Q: The target is the non-heme iron oxygenase ferredoxin subunit from Chloroflexota. Its sequence is: MSDFRTIATTEQLPPGERIVVTVDENYIAVFNVGGTIYAIEDACTHDDGPLAEGMLIEDADNPKIECDRHGATFELKTGKPTFPAVVPIKRYPVRIEGNTIQIDVQSPY
The starting binder is an antibody Fv, with heavy chain H: and light chain L:, each numbered sequentially: VH: QVQLQESGPGLVKPSETLSLTCTVSGYSITSGYDWNWIRQPFGKGLEWMGYISYKGYTYFNPSLKNRVTISRDTSKNQFSLKLSSVTAADTAVYYCARNGELKRLKYWGQGTTVTVSS VL: DIQMTQSPSSLSASVGDRVTITCRASQDIFDSLNWYQQKPGKAPKLLIYYADNLESGVPSRFSGSGSGTDYTFTISSLQPEDIATYFCQQQLYRPPTFGGGTKLEIK

Predicted starting complex, target first:
Amino acid sequence: MSDFRTIATTEQLPPGERIVVTVDENYIAVFNVGGTIYAIEDACTHDDGPLAEGMLIEDADNPKIECDRHGATFELKTGKPTFPAVVPIKRYPVRIEGNTIQIDVQSPY
Amino acid sequence: QVQLQESGPGLVKPSETLSLTCTVSGYSITSGYDWNWIRQPFGKGLEWMGYISYKGYTYFNPSLKNRVTISRDTSKNQFSLKLSSVTAADTAVYYCARNGELKRLKYWGQGTTVTVSS
Amino acid sequence: DIQMTQSPSSLSASVGDRVTITCRASQDIFDSLNWYQQKPGKAPKLLIYYADNLESGVPSRFSGSGSGTDYTFTISSLQPEDIATYFCQQQLYRPPTFGGGTKLEIK
């Protein structure tokens, strides 16, 4: 079952910005990297640290977020971690409808 | 039935650190949820100060980030607030609270009044 | 941070009156708005979530409406036990933020 929820407009999340949103039981970090929107669980799988507080590593082809506690990184496109994390982060499907940014909170991948 | 109770000094001198403890019964603070501090200056609205999660990570209101620390003592089932460099503007009722399943602040302590005065 | 502007700051009404309180967010919060009741000397109690959903056990005289940036809380027929301060709160964007409150008194 998909459940797309509007969480921002495109004007509210310009390139290079991030927000954290609360949808039902989830904290979700949302990043605009060069016009592409990524939505991920706001918790490092190694130490549960808030990923939205971390450093964005802006690789044009492979953007990553670095957890600020123990330095695990996660690819925003795939969720793939680096040591010390071994479990990928949850990602949420993103949809742009008109000027709205929507995430599907029921279909993490 | 989860219950929360704030404790700590009711009077704190300017420039010192405000320190409060929330004692939790009926639920272990390591078993789930976020464990929050909220304050309410007299006659004013509520201000969310931050939380410590059941796994121990913290998040603080950016407006207070340089002054606030939240910690826990899991053996006593307690979590604590420290607010440094207080001024009269920090005089308020302070509440601890736990969220429900949908992150809404549902279970609150009774509140404790802290006055910042010489 | 999302600023929540609540009005009026206080009001007096008679038992049986319809009471309306408004809340404005500084930007669209997509219906992620809660209403709390705080009786004197007590902690807040959640009444309404997601703009118009009654929390379990809340009397049906309480209701919420609105969308976008403008939200309204209504008591259809004021009762003596409704003496309280009422707060709105947005929950979509962290940090969660509250309105300044409306102190409701009975004439």
């Amino acid at each position: 079952m998909s459940d797309f929820r509007t969480i921002a407009t495109t004007e509210q999340l310009p390139p290079g910005e991030r927000i954290v949103v609360t949808v039902d039981e989830n904290y979700i970090a949302v990043f605009n990297v060069g016009g592409t929107i990524y939505a991920i669980e706001d918790a490092c799988t190694h130490d549960d640290g808030p990923l939205a507080e971390g450093m964005l590593i802006e690789d044009a082809d492979n953007p990553k977020i670095e957890c600020d506690r123990h330095g695990a990184t996660f690819e925003l496109k795939t969720g793939k971690p680096t040591f010390p994390a071994v479990v990928p982060i949850k990602r949420y499907p993103v949809r742009i409808e008109g000027n709205t940014i929507q995430i599907d909170v029921q279909s993490p991948y | 039935q989860v219950q929360l109770q704030e404790s700590g000094p009711g009077l704190v001198k300017p420039s010192e650190t405000l320190s409060l403890t929330c004692t939790v019964s009926g639920y272990s603070i390591t078993s789930g949820y976020d464990w929050n501090w909220i304050r309410q200056p007299f006659g004013k609205g509520l201000e969310w100060m931050g939380y410590i999660s059941y796994k121990g990570y913290t998040y603080f209101n950016p407006s207070l980030k340089n002054r606030v620390t939240i910690s826990r003592d899991t053996s006593k089932n307690q979590f604590s607030l420290k607010l440094s460099s207080v001024t009269a503007a920090d005089t308020a009722v302070y509440y601890c609270a736990r969220n429900g399943e949908l992150k809404r602040l549902k279970y609150w302590g009774q509140g404790t009044t802290v006055t910042v005065s010489s | 941070d999302i600023q929540m502007t609540q009005s009026p700051s206080s009001l007096s009404a008679s038992v049986g009156d319809r009471v309306t309180i408004t809340c404005r967010a500084s930007q669209d919060i997509f219906d992620s708005l809660n209403w709390y009741q705080q009786k004197p000397g007590k902690a807040p109690k959640l009444l309404i979530y997601y703009a118009d959903n009654l929390e379990s056990g809340v009397p049906s005289r309480f209701s919420g409406s609105g969308s976008g940036t403008d939200y309204t809380f209504t008591i259809s027929s004021l009762q003596p036990e409704d003496i309280a301060t009422y707060f709105c709160q947005q929950q979509l964007y962290r940090p969660p933020t509250f309105g300044g409150g409306t102190k409701l008194e009975i004439k």
No binding measurements enter into any of this; every structure and every effect discussed is a prediction. The first mutant is L:Leu92Asp, in CDR-L3. How does it fare?

A: It ranks far worse, so the starting design remains the working design. L:Leu92 lies against the target's Ile7 and Val21, and its backbone hydrogen-bonds with the backbone of the target's Thr22. With aspartate there, the model no longer settles on a reliable placement of the binder. A likely reason is that a charged side chain is a poor match for the apolar surface of Ile7 and Val21.

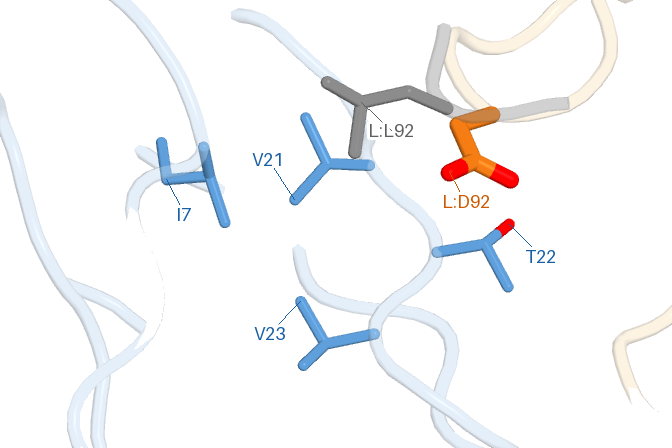
L:Leu92Asp near the target's Ile7, Val21, Thr22 and Val23, with the old side chain in gray, the new one in orange and target residues in blue. Only one of the repeated predictions is pictured each time, with dashes for its possible hydrogen bonds; the description keeps to bonds found in a majority of the models.

Q: Next is L:Asp28Pro, in CDR-L1, again on the starting design. What does proline do there?

A: The mutant ranks better and becomes the working design. Position 28 itself changes little: both the aspartate and the proline make only marginal contact with the target's Gln12. The differences appear at other positions. L:Gln27 now hydrogen-bonds to Gln12 and rests against it, and the backbone of H:Leu102 hydrogen-bonds to the target's Glu25, while L:Leu92 loses its contact with Ile7. Proline restricts the backbone, which may help hold this loop in a suitable shape, though that is an inference.

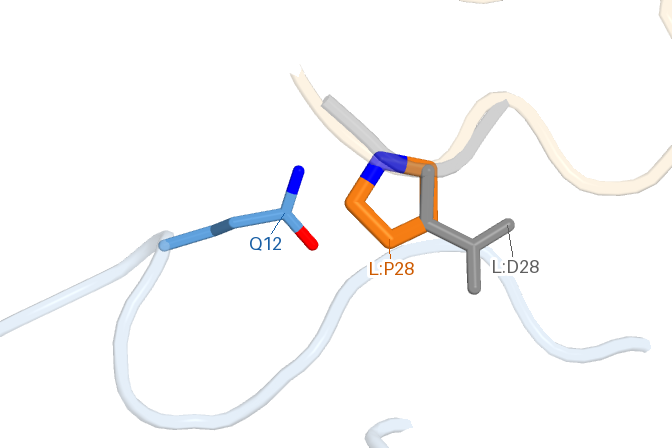
L:Asp28Pro beside the target's Gln12.

Q: With L:Pro28 in place, the next mutation is H:Tyr59Phe, in CDR-H2. Does losing the hydroxyl matter?

A: Predicted binding is essentially unchanged, and the working design keeps its tyrosine. H:Tyr59 lies against the target's Glu53; phenylalanine keeps that contact and also touches Pro50. Since the ring remains and only the hydroxyl goes, the polar group is probably contributing little here.

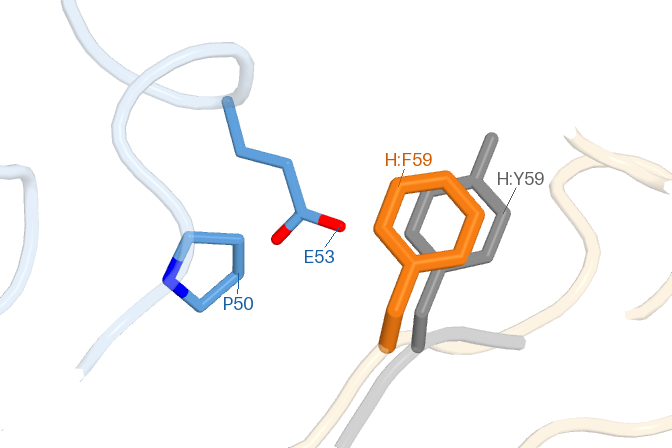
H:Tyr59Phe with the target's Pro50 and Glu53.

Q: The same position changes again in a triple mutant, H:Tyr59Arg/H:Leu102Asn/L:Tyr50Leu, spanning CDR-H2, CDR-H3 and CDR-L2. What is the effect?

A: A predicted gain, and all three mutations are carried forward. The largest change in contacts is at H:59. Arginine forms a salt bridge with the target's Asp42, hydrogen-bonds to the backbone of Asp42 and Asp48, and lies against Pro50, giving up the tyrosine's contact with Glu53. It also sits near the target's Arg69, a like charge that could offset some of the benefit. H:Asn102 keeps the contacts of the leucine it replaces, with Asp24 and, through its backbone, Glu25. L:50 has no steady target contact before or after. Elsewhere, H:Lys55 loses its salt bridge with Asp48. A positive charge suits the acidic surroundings of H:59, but the three mutations were not separated, so none can claim the gain.

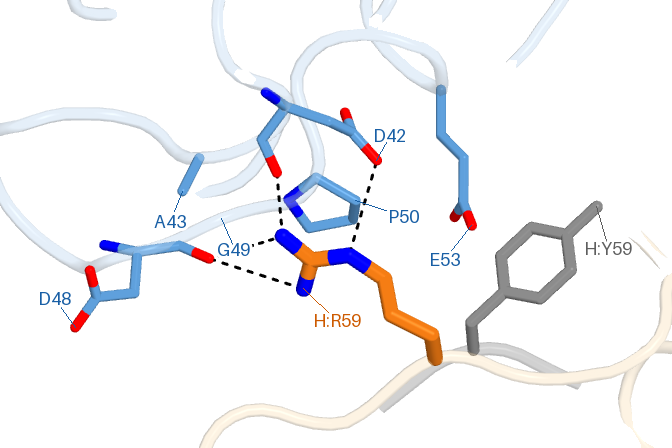
H:Tyr59Arg with the target's Asp42, Ala43, Asp48, Gly49, Pro50 and Glu53.

Q: Back to CDR-L1: L:Pro28Val, alone on the new working design. Is another small apolar residue good enough?

A: This one ranks worse, and proline stays. In the working design the backbone of L:Pro28 hydrogen-bonds to the target's Gln12. Valine loses that bond and keeps only a marginal contact, and the neighboring L:Gln27 no longer rests against Gln12. Both residues are apolar, so the difference may lie in proline's more restricted backbone.

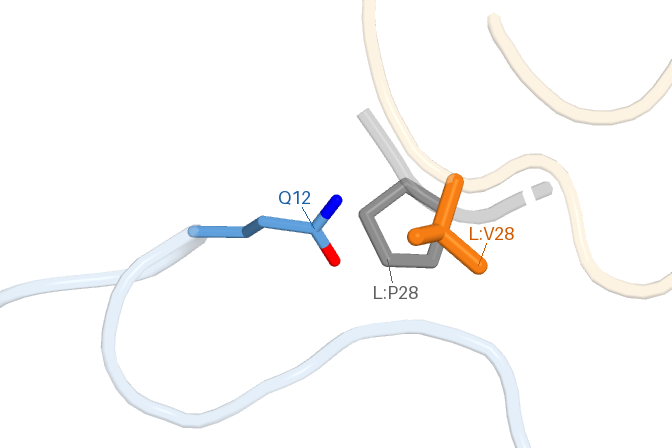
L:Pro28Val beside the target's Gln12.

Q: Now a triple mutant, H:Arg59Tyr/H:Glu101Lys/L:Tyr93Arg, which touches CDR-H2, CDR-H3 and CDR-L3. How does it rank?

A: Far worse, so none of the three is kept. H:Tyr59 still hydrogen-bonds to the backbone of the target's Asp42 and touches Pro50, but the salt bridge with Asp42 and the bond to Asp48 are gone. H:101 makes only slight contact with Glu25 either way. L:Tyr93 had hydrogen bonds to the backbone of Ile7 and to Gln12, along with contacts to Ile7, Ile19 and Val21; arginine retains only the contact with Ile19. Replacing an aromatic ring with a charged chain on this largely apolar patch is a plausible contributor, but the large predicted loss belongs to the combination.

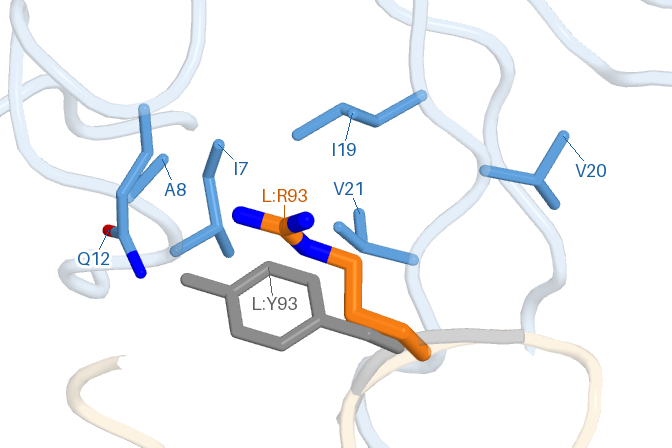
L:Tyr93Arg with the target's Ile7, Ala8, Gln12, Ile19, Val20 and Val21.

Q: Another triple mutant: H:Arg59Thr/L:Gln27Leu/L:Phe30Ala, in CDR-H2 and CDR-L1. What happens?

A: It is computed to be strongly unfavorable, and the working design is unchanged. The binder has no dependable predicted placement, so individual new contacts cannot be read. What is at stake is clear from the parent: H:Arg59's salt bridge with the target's Asp42, L:Gln27's hydrogen bond to Gln12, and L:Phe30's contacts with Thr6, Ile7 and Ala8. All three replacements are smaller or less polar and probably cannot replace those interactions, but the trial does not show which loss matters most.

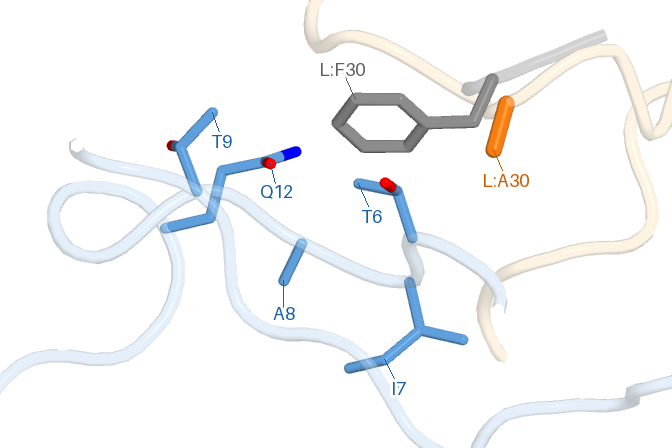
L:Phe30Ala, laid onto the earlier design's pose, near the target's Thr6, Ile7, Ala8, Thr9 and Gln12.

Q: L:Gln27Arg isolates one of those CDR-L1 positions. Does a longer, charged side chain work?

A: There is a large predicted loss, and glutamine stays. L:Gln27 pairs with the target's Gln12 through a hydrogen bond and close contact; with arginine, the predicted placement becomes unreliable. One possible reason is that the neutral glutamine fits this spot better than a bulkier, charged residue. The contacts alone do not explain why the loss is so large.

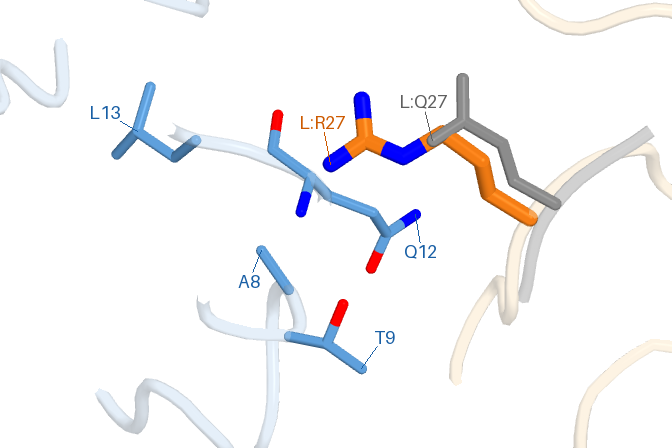
L:Gln27Arg, laid onto the earlier design's pose, near the target's Ala8, Thr9, Gln12 and Leu13.

Q: H:Lys103Arg, in CDR-H3, keeps the positive charge. Is it tolerated?

A: No: it ranks far worse, and lysine is retained. H:Lys103 lies against the target's Thr22, Glu25 and Tyr27, and the arginine mutant has no trustworthy placement. Because the charge is conserved, charge alone cannot account for the result. Arginine's larger head group may fit poorly, but the contacts do not settle it.

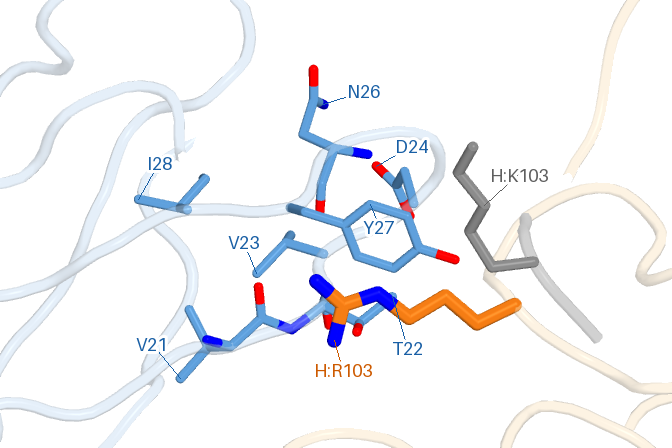
H:Lys103Arg, laid onto the earlier design's pose, near the target's Val21, Thr22, Val23, Asp24, Asn26, Tyr27 and Ile28.

Q: What about H:Arg59Tyr/H:Asn102Tyr/L:Gln91Val, which combines CDR-H2, CDR-H3 and CDR-L3?

A: Predicted binding is greatly reduced, and the working design stands. Once more the model gives no reliable placement. In the parent, H:Arg59 engages the target's Asp42, Asp48 and Pro50, H:Asn102 touches Asp24 and hydrogen-bonds to Glu25 through its backbone, and L:Gln91 only grazes Thr22. Losing arginine's charge beside Asp42 may contribute, but the mutations cannot be judged separately.

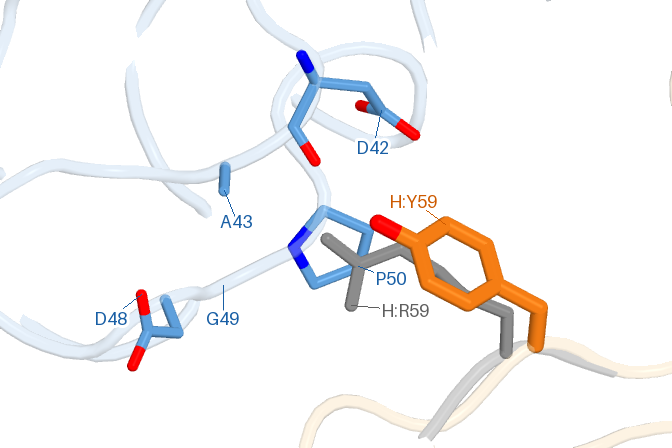
H:Arg59Tyr, laid onto the earlier design's pose, near the target's Asp42, Ala43, Asp48, Gly49 and Pro50.

Q: H:Asn102Lys now changes that CDR-H3 position alone. What does lysine do?

A: The mutant ranks better, and H:Lys102 joins the working design. The contact list actually shrinks: the backbone hydrogen bond to the target's Glu25 remains, while the side chain's contact with Asp24 disappears. No salt bridge is modelled, so the contacts do not explain the gain directly. A positive charge close to the acidic Asp24 and Glu25 may still be favorable at longer range.

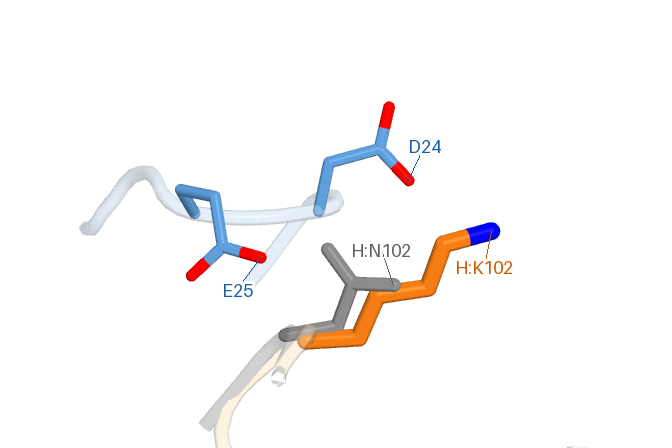
H:Asn102Lys with the target's Asp24 and Glu25.

Q: With H:Lys102 included, the next mutant is H:Tyr51Arg/H:Arg59Gln/L:Tyr93Asp, in CDR-H2 and CDR-L3. How does it do?

A: A large predicted loss follows, so the working design keeps all three original residues. H:Tyr51 rests against the target's Tyr27, H:Arg59 holds Asp42, and L:Tyr93 bridges Ile7, Gln12, Ile19 and Val21. None of these contacts can be read in the mutant, whose placement is uncertain. Glutamine cannot supply arginine's charge, and aspartate lacks tyrosine's aromatic surface; either could contribute, as could H:Tyr51Arg.

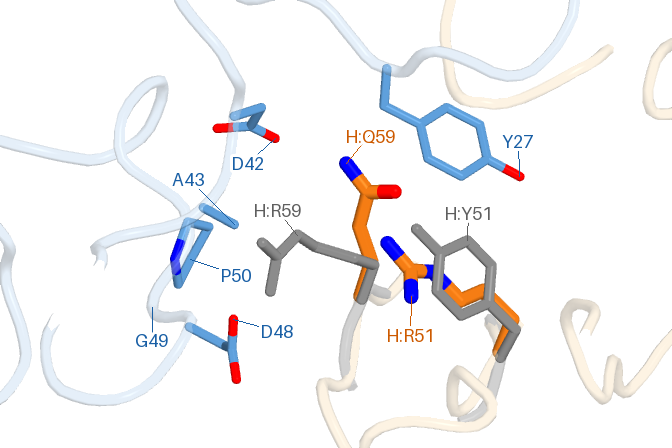
H:Arg59Gln and H:Tyr51Arg, laid onto the earlier design's pose, near the target's Tyr27, Asp42, Ala43, Asp48, Gly49 and Pro50.

Q: H:Thr58Tyr/L:Gln27Tyr/L:Tyr93Gly adds aromatic rings at two positions and removes one at a third. Where does that leave it?

A: Far behind the working design, which is not altered. H:Tyr58 does gain contact with the target's Arg69, where threonine made almost none. L:Tyr27 still touches Gln12 but loses the hydrogen bond. L:Gly93 is left with a slight contact to Val20, without the tyrosine's bonds to Ile7 and Gln12 or its contacts with Ile19 and Val21. Glycine has no side chain to fill that space, which probably hurts, though the trial does not isolate it.

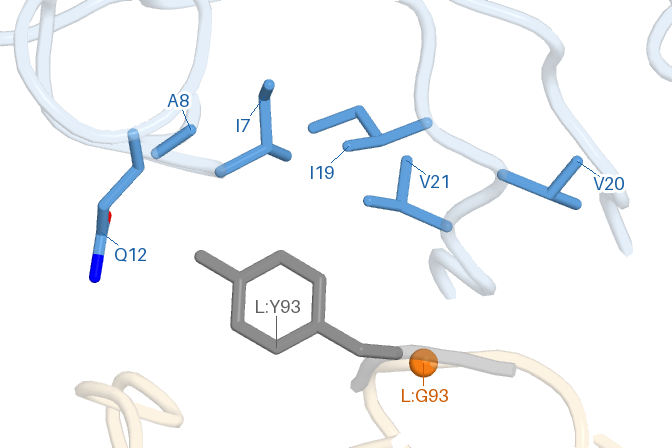
L:Tyr93Gly with the target's Ile7, Ala8, Gln12, Ile19, Val20 and Val21.

Q: H:Lys103Ile returns to CDR-H3, this time without the charge. Can an apolar side chain serve?

A: It is computed to be highly unfavorable, and lysine stays. The isoleucine has no steady contact with the target, whereas H:Lys103 touches Thr22, Glu25 and Tyr27. Isoleucine offers no charge to complement Glu25, a likely part of the problem.

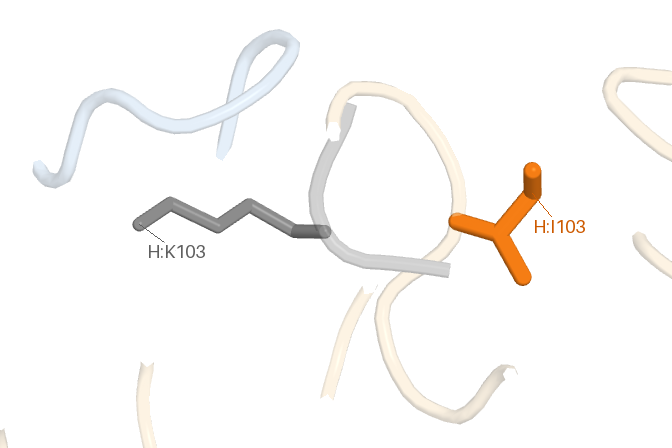
H:Lys103Ile, with the old binder laid onto the new pose and no target residue close enough to be drawn.

Q: And L:Phe30Asp, a single mutation in CDR-L1?

A: This mutant also ranks far worse, leaving L:Phe30 in place. The phenylalanine lies against the target's Thr6, Ile7 and Ala8; with aspartate, the model finds no convincing placement. Trading an aromatic ring for a negative charge probably suits this mostly apolar patch badly.

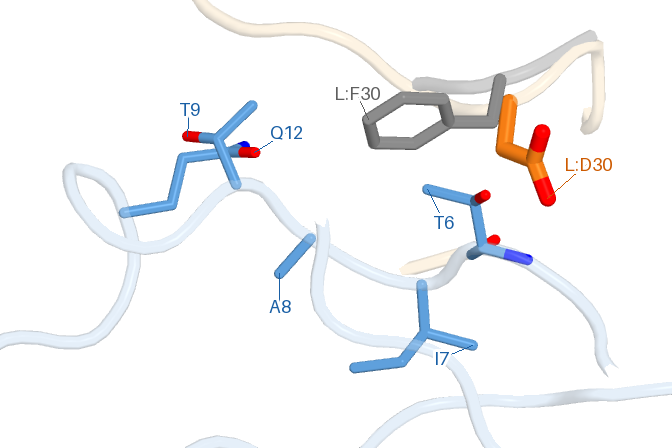
L:Phe30Asp, laid onto the earlier design's pose, near the target's Thr6, Ile7, Ala8, Thr9 and Gln12.

Q: The trials end there. Which design is the overall best?

A: The working design carrying L:Asp28Pro, H:Tyr59Arg, L:Tyr50Leu and H:Leu102Lys, the last reached by way of asparagine. It ranks far better than the start, and its interface is predicted with confidence. Its sequence is: VH: QVQLQESGPGLVKPSETLSLTCTVSGYSITSGYDWNWIRQPFGKGLEWMGYISYKGYTRFNPSLKNRVTISRDTSKNQFSLKLSSVTAADTAVYYCARNGEKKRLKYWGQGTTVTVSS VL: DIQMTQSPSSLSASVGDRVTITCRASQPIFDSLNWYQQKPGKAPKLLIYLADNLESGVPSRFSGSGSGTDYTFTISSLQPEDIATYFCQQQLYRPPTFGGGTKLEIK

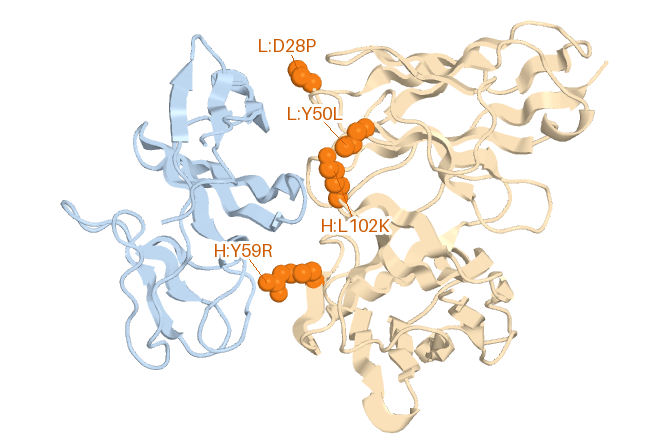
The whole final complex, with the target in pale blue, the binder in pale orange and the side chains that differ from the start as orange spheres.

Q: What, then, does this target want from a binder?

A: The predictions favor apolar and aromatic side chains from the light chain against the strand around Ile7 and Val21. Aspartate is strongly disfavored at both L:Leu92 and L:Phe30. L:Tyr93 also appears valuable, since arginine, aspartate and glycine all accompany large losses, but always alongside other mutations.

Near the target's Gln12, they favor glutamine at L:27, where arginine alone is costly, and proline at L:28, which ranks ahead of both aspartate and valine.

On the heavy chain, they favor positive charge facing the target's acidic loops. Lysine at H:103 looks demanding: neither arginine nor isoleucine replaces it. Lysine at H:102 improves on asparagine. Arginine at H:59 is well matched to Asp42, yet its arrival and every later replacement came with other mutations, so its own share remains uncertain. H:Asp34 and H:Tyr51 both meet Tyr27; the first was never varied, and the second only in combination.

What to avoid, on these predictions, is negative charge on the apolar patch, and the assumption that a similar residue will do, as L:Pro28Val and H:Lys103Arg both show.